Biochemist: The target is the Adaptor protein ClpS core domain-containing protein from unclassified Lentisphaerota.

Target sequence: MAMPQPDSTHKTDTVTRKELNPICQVVLFNDEANSMEYVVLCLMQVFGHNLSIAAKIMYEAHHRGRAIAEVEDESPANHHLNQLHTHGLNACVERI

Starting nanobody: EVQLVESGGGLVQAGGSLRLSCVASGITFRSAILAWYRQPPGNERDWVATILLDYTDYADSVKGRFTVSRDNAKNTLYLQMNSLEPEDTATYYCWDFSSKIWGQGTLVTVSS

A model of the two together, with the target as the first chain:
């Protein structure tokens, strides 16, 4: 049984389909090229995290190779990923 | 070589105040991410406060009583502790995120 797929460019659809709006995590990877201060300030600017949360995310990425920077819907996650890449940070988005 | 030297600890009565200092050398102090931790007797080291530039953050147990600040001209980090309680008794350490260096600690004893 095959069903036609909706047009993915249909941007006038309401975005309140909670069960079909995938939840993602934005993952920050370890960064040996940028200073820890720079990474923390980027996290505060991009996600609005306070200092303690941003520093914890940076420290975890540094020590464990990766850290979850935010959990959010796919559209804002991709927007924030683009901002992290613009700042020169290594990151990705993963669907949960 | 990075060095952090805490001072200002001592014996103080409950309700009293004390200011701790941490003199840093060998780091770019103005932009450093610095923190205060404390280790109560027989317990693990607990986070107290963090400072980066003009941003500060505090553990819930000390909010409104403790203030972290710094003097860039003196390469010195401060912790102003007010309304001290016996539960604040601990060895206080400063910490530099970039170098991962701890100071040697300064003991604060709050008597009831």
């Amino acid at each position: 049984m095959a069903m036609p797929q909706p047009d993915s460019t249909h941007k006038t659809d309401t975005v309140t389909r909670k069960e079909l709006n995938p939840i993602c995590q934005v993952v920050l990877f370890n960064d040996e090229a940028n200073s820890m201060e720079y990474v923390v300030l980027c996290l505060m600017q991009v996600f609005g995290h306070n200092l303690s949360i941003a520093a914890k995310i940076m420290y975890e990425a540094h020590h464990r190779g990766r850290a979850i920077a935010e959990v959010e819907d796919e559209s804002p996650a991709n927007h924030h990923l683009n901002q992290l890449h613009t700042h020169g940070l290594n990151a990705c988005v993963e669907r949960i | 070589e990075v060095q952090l030297v805490e001072s200002g600890g001592g014996l103080v009565q409950a309700g009293g105040s004390l200011r701790l200092s941490c003199v840093a050398s060998g780091i770019t102090f103005r932009s450093a991410i610095l923190a205060w931790y404390r280790q109560p007797p027989g317990n693990e080291r607990d986070w107290v406060a963090t400072i980066l530039l003009d941003y500060t953050d505090y553990a819930d147990s000390v909010k409104g009583r403790f203030t972290v600040s710094r003097d860039n001209a003196k390469n010195t980090l401060y912790l102003q502790m007010n309304s001290l309680e016996p539960e604040d008794t601990a060895t206080y350490y400063c910490w530099d995120f970039s170098s991962k260096i701890w100071g040697q600690g300064t003991l604060v004893t709050v008597s009831s």

Structural biologist: All structures and outcomes here are computed, and none of these binders has been made or measured.

Biochemist: Numbering sequentially along each chain, what do the binder mutations Y55R and S98L do?

Structural biologist: Tyr55 in CDR2 lies against target Leu41, Met44 and Leu51, while Ser98 in CDR3 grazes target Met36. The modelled interface deteriorates sharply, and no reliable pose emerges. Arginine's charge may suit that hydrophobic patch poorly, but either mutation could be responsible.

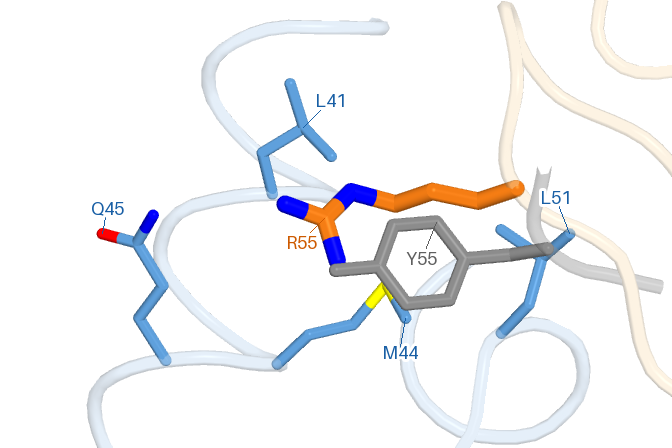
Y55R beside target Leu41, Met44, Gln45 and Leu51, with the old side chain gray, the new one orange and target residues blue. The close-ups each come from a single predicted structure, whose polar contacts are dashed; the discussion ignores those that don't recur across predictions.

Biochemist: What about S31T, in CDR1?

Structural biologist: Ser31 only brushes target Glu37. With threonine, the modelled interface improves. Thr31 rests properly against Glu37, probably because its extra methyl group fills a small gap. This design becomes the baseline.

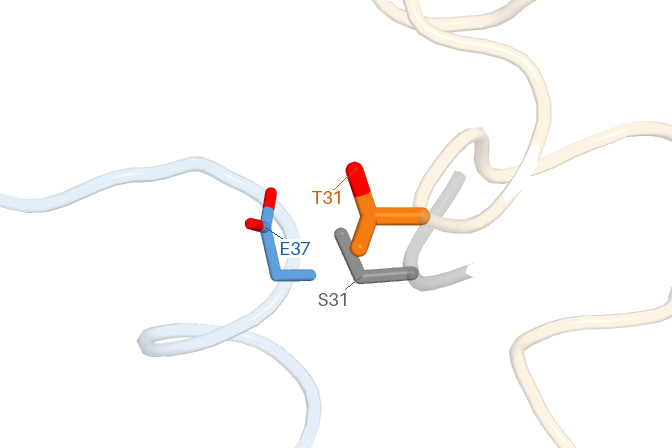
S31T with target Glu37.

Biochemist: And T56W, in CDR2?

Structural biologist: Thr56 has marginal contact with target Leu51. The modelled interface is essentially unchanged. Tryptophan also just skims Leu51, so its bulk apparently finds little to grip. The baseline keeps threonine.

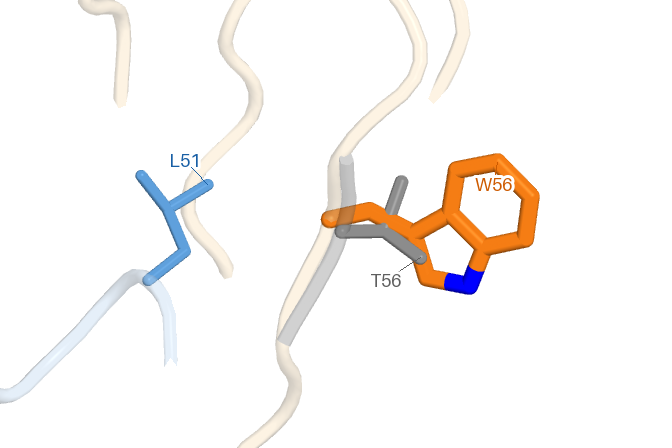
T56W with target Leu51.

Biochemist: What happens with R30S?

Structural biologist: Arg30 in CDR1 makes no consistent contact with the target. The modelled interface holds about level. Serine makes none either, suggesting this side chain contributes little, and the mutation is not kept.

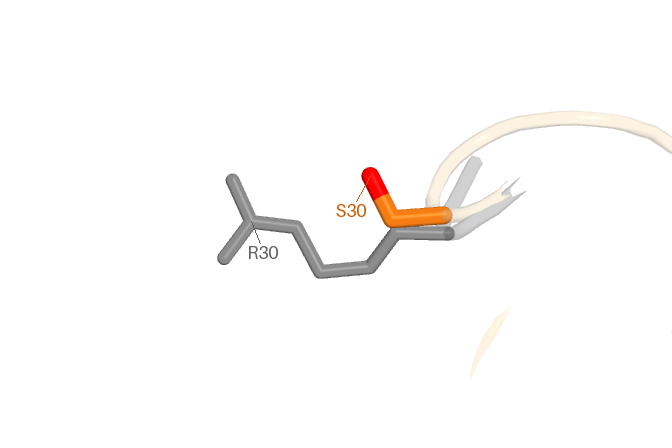
R30S, with no target residue near enough to draw.

Biochemist: How does K100S fare?

Structural biologist: Lys100 in CDR3 leans on target Tyr59. This round brings a large improvement in the modelled interface. Ser100 still touches Tyr59 and now hydrogen-bonds to it and to target His63. A short hydroxyl side chain seems better placed for these polar partners than a long, positive lysine. K100S joins S31T in the baseline.

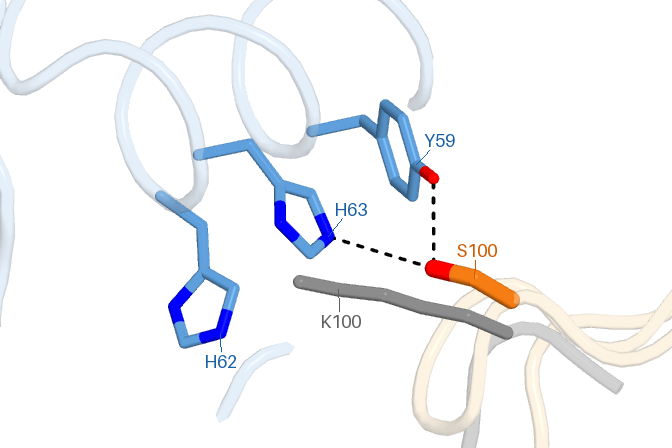
K100S with target Tyr59, His62 and His63.

Biochemist: What about L52M together with L53Q?

Structural biologist: Both are in CDR2. Leu52 nestles among target Glu37, Val40, Leu41 and Leu51, while Leu53 just reaches Leu41. The modelled interface deteriorates substantially. Yet both replacements keep those contacts, and binder Phe97 even gains one with target Met58. The contacts don't explain the loss, and neither mutation is adopted.

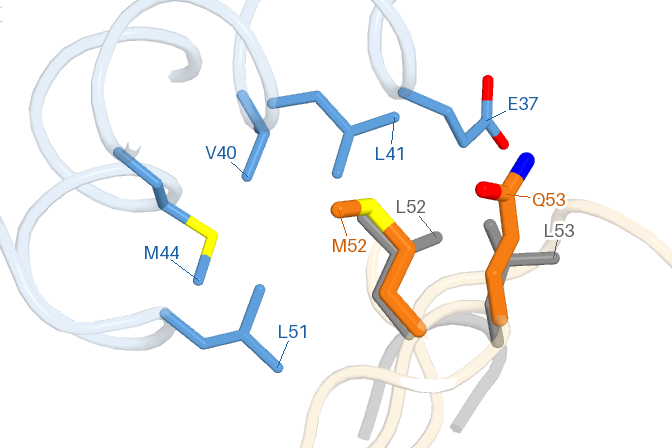
L52M and L53Q with target Glu37, Val40, Leu41, Met44 and Leu51.

Biochemist: And F97Q, in CDR3?

Structural biologist: Phe97 sits against Ala55 and Tyr59 on a target helix. Glutamine makes the modelled interface deteriorate severely, leaving no dependable pose. A flexible polar amide probably cannot replace the flat, nonpolar ring there. Phenylalanine stays.

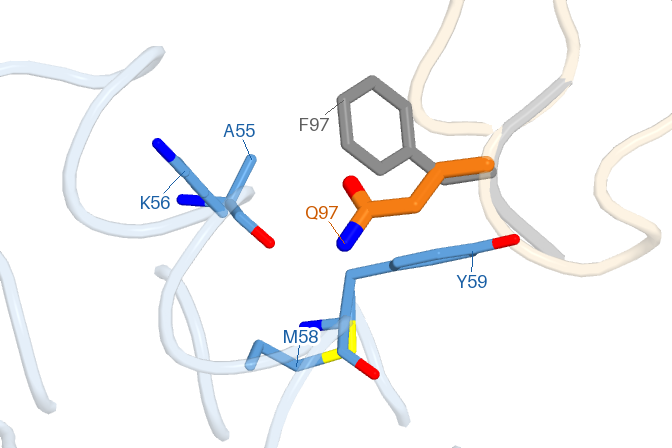
F97Q laid onto the earlier design's pose, with target Ala55, Lys56, Met58 and Tyr59.

Biochemist: What does D57G do?

Structural biologist: Asp57 in CDR2 touches target Asn50 and Ser52, hydrogen-bonding to both the side chain and backbone of Ser52. The deterioration in the modelled interface is large, and the binder's placement becomes uncertain. Glycine has no side chain to make those bonds, which likely removes an anchor.

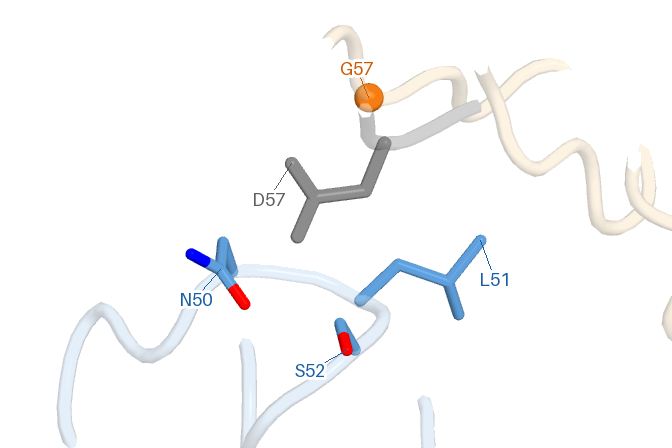
D57G with target Asn50, Leu51 and Ser52.

Biochemist: And D57S at the same position?

Structural biologist: Starting again from aspartate and its bonds to target Ser52, the modelled interface deteriorates heavily, with no trustworthy pose. Serine can form hydrogen bonds, but presumably lacks the carboxylate's reach and charge.

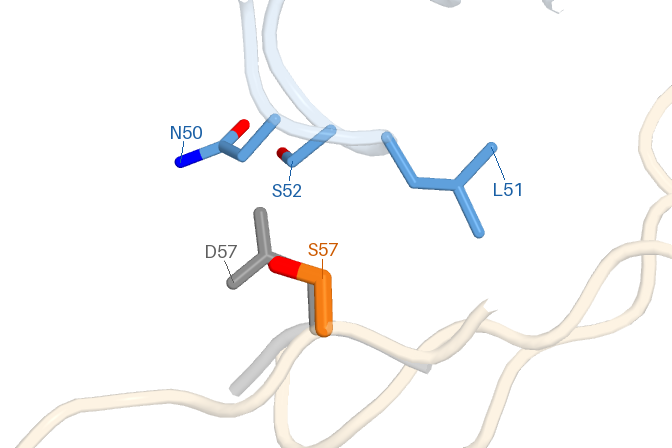
D57S with target Asn50, Leu51 and Ser52.

Biochemist: What about D57Y?

Structural biologist: This replaces the same aspartate beside target Asn50 and Ser52. Again the modelled interface deteriorates greatly, and no convincing pose appears. With absent, small and large side chains all faring poorly, the carboxylate's particular geometry seems to matter. Asp57 remains in the baseline.

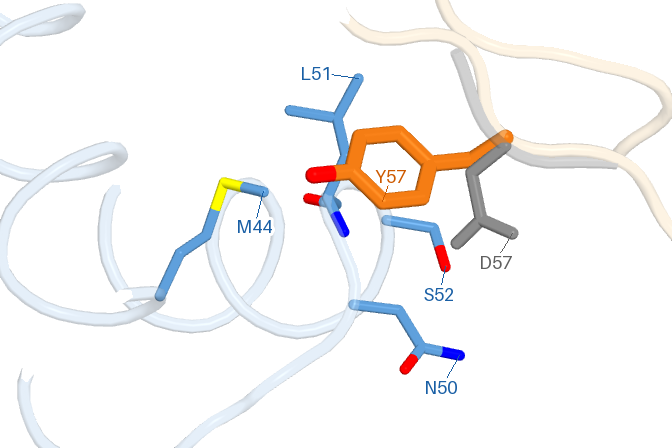
D57Y laid onto the earlier design's pose, with target Met44, Asn50, Leu51 and Ser52.

Biochemist: How does F97W turn out?

Structural biologist: It enlarges the ring resting on target Ala55 and Tyr59. The modelled interface suffers a steep deterioration, and the pose is unresolved. Aromatic character alone seems insufficient, perhaps because tryptophan is too big for the space. The baseline stands.

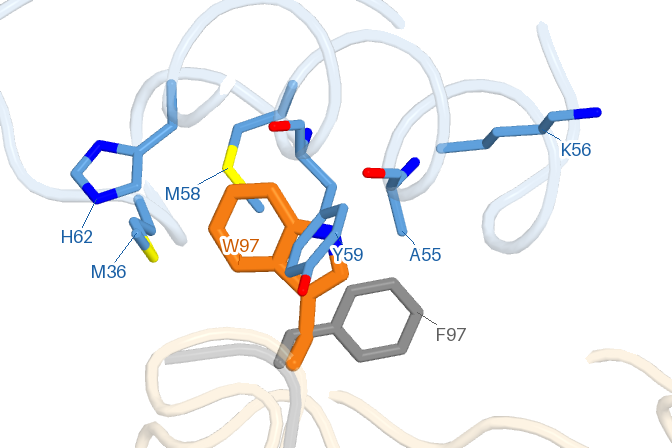
F97W laid onto the earlier design's pose, with target Met36, Ala55, Lys56, Met58, Tyr59 and His62.

Biochemist: What about L53S by itself?

Structural biologist: Leu53 has only glancing contact with target Leu41. The modelled interface deteriorates dramatically. Serine loses that contact, though so light a touch hardly explains the drop. Leucine might support the shape of CDR2, which would also fit the earlier round containing L53Q. It is retained.

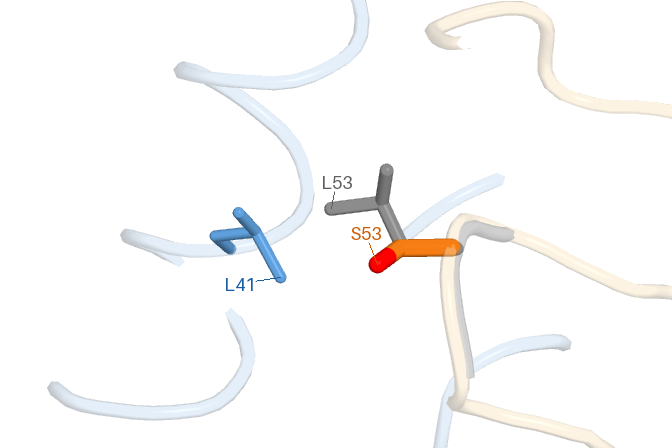
L53S with target Leu41.

Biochemist: And T31S combined with Y55M?

Structural biologist: Thr31 presses on target Glu37, and Tyr55 on target Leu41 and Met44. Together the mutations cause a major deterioration of the modelled interface. Ser31 merely grazes Glu37, and although Met55 keeps the tyrosine's partners, binder Leu52 loses target Leu41. Undoing the helpful threonine probably costs something, and methionine may brace its neighbour less well, but their shares are unknown. Neither is kept.

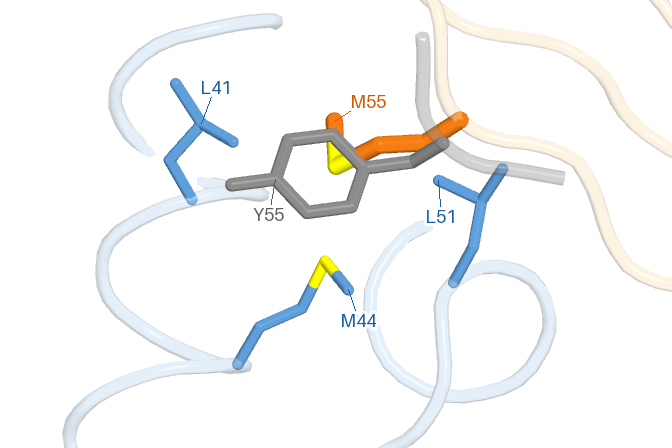
Y55M with target Leu41, Met44 and Leu51.

Biochemist: What comes of S98R with S100E?

Structural biologist: Ser98 skims target Met36, while Ser100 touches target Tyr59 and hydrogen-bonds to it and to His63. The modelled interface improves. Arg98 still only skims Met36, and Glu100 keeps the contact and bond with Tyr59 but loses the bond to His63. These contacts don't account for the gain, and neither mutation can be credited alone. Both enter the baseline.

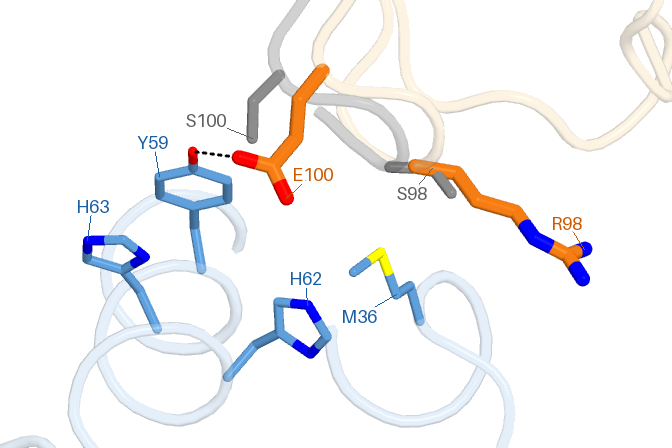
S98R and S100E with target Met36, Tyr59, His62 and His63.

Biochemist: What about L52T with E100W?

Structural biologist: Leu52 lies among target Glu37, Val40, Leu41 and Leu51, and Glu100 touches and hydrogen-bonds to target Tyr59. The modelled interface deteriorates badly, with no credible pose. Threonine may underfill the hydrophobic patch, or tryptophan may disrupt the polar pairing, or both. The baseline is unchanged.

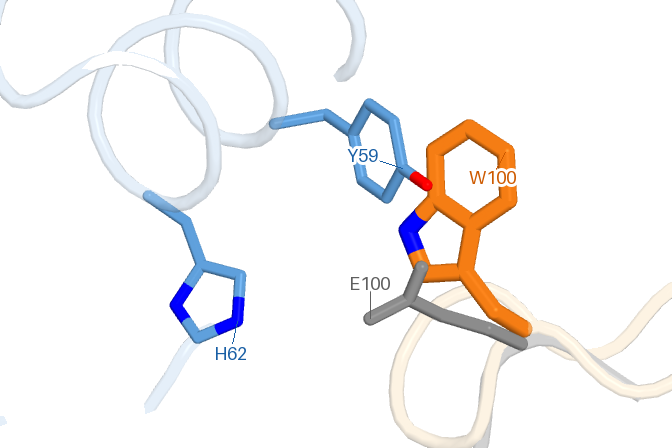
E100W laid onto the earlier design's pose, with target Tyr59 and His62.

Biochemist: How does F97W behave now that the baseline carries Arg98 and Glu100?

Structural biologist: Phe97 still rests on target Ala55 and Tyr59. Once more, the modelled interface deteriorates by a wide margin. This time there is a pose, in which tryptophan keeps both partners and also reaches target Lys56. Extra contact need not mean a better fit, and the larger ring may strain the packing. Phenylalanine stays.

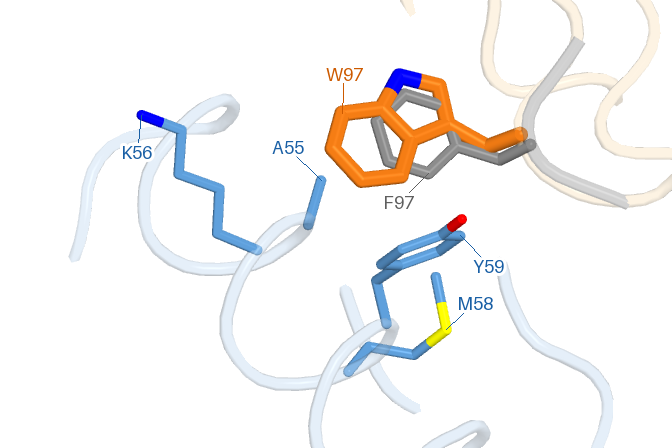
F97W with target Ala55, Lys56, Met58 and Tyr59.

Biochemist: And T50F, in CDR2?

Structural biologist: Thr50 is tucked against target Leu51. Phenylalanine brings a severe deterioration in the modelled interface, and no pose can be trusted. The ring suits leucine chemically but probably lacks room, so threonine is kept.

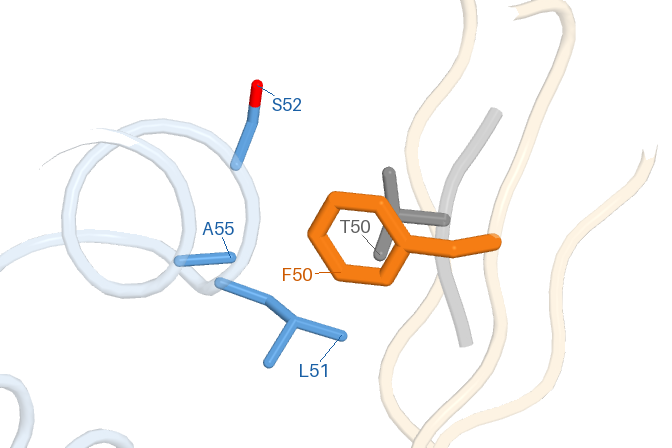
T50F with target Leu51, Ser52 and Ala55.

Biochemist: Which design is best overall?

Structural biologist: The one carrying S31T, S98R and K100E relative to the start. Its modelled interface is greatly improved and confidently predicted.

Final nanobody: EVQLVESGGGLVQAGGSLRLSCVASGITFRTAILAWYRQPPGNERDWVATILLDYTDYADSVKGRFTVSRDNAKNTLYLQMNSLEPEDTATYYCWDFRSEIWGQGTLVTVSS

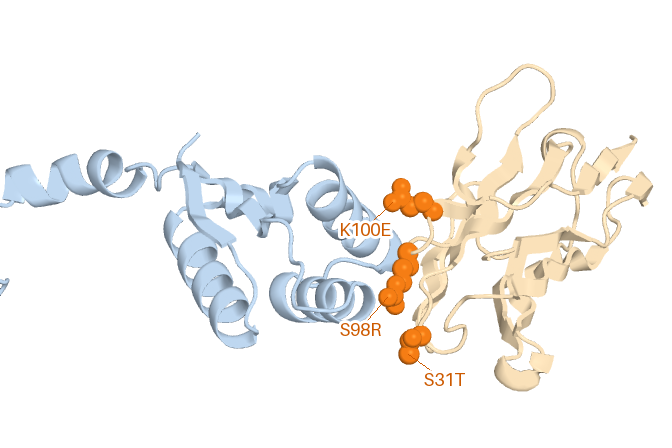
The final complex, with the target pale blue, the binder pale orange and side chains that differ from the start as orange spheres.

Biochemist: So what does this target want from a binder?

Structural biologist: The predictions favor closely fitted packing on its helices, flanked by hydrogen bonds. Binder Ile33, Thr50, Leu52 and Tyr55 cover the hydrophobic surface formed by target Met36, Val40, Leu41, Met44 and Leu51, while Thr31 meets target Glu37. Binder Phe97 lies on target Ala55 and Tyr59. Binder Trp95 and framework Trp47 touch target Tyr59 and Ser52 respectively, though neither they nor Ile33 are varied.

For polar anchoring, the predictions favor aspartate at binder position 57, bonded to target Asn50 and Ser52. At binder position 100 they favor a hydrogen-bonding partner for target Tyr59, either serine or, alongside Arg98, glutamate.

They argue against replacing binder Asp57, putting a bulky ring at 50, glutamine or tryptophan at 97, or serine in place of Leu53. Binder Leu52 and Tyr55 also look worth preserving, although that evidence comes only from paired mutations. Binder positions 30 and 56 appear tolerant, with nothing gained from the substitutions tried.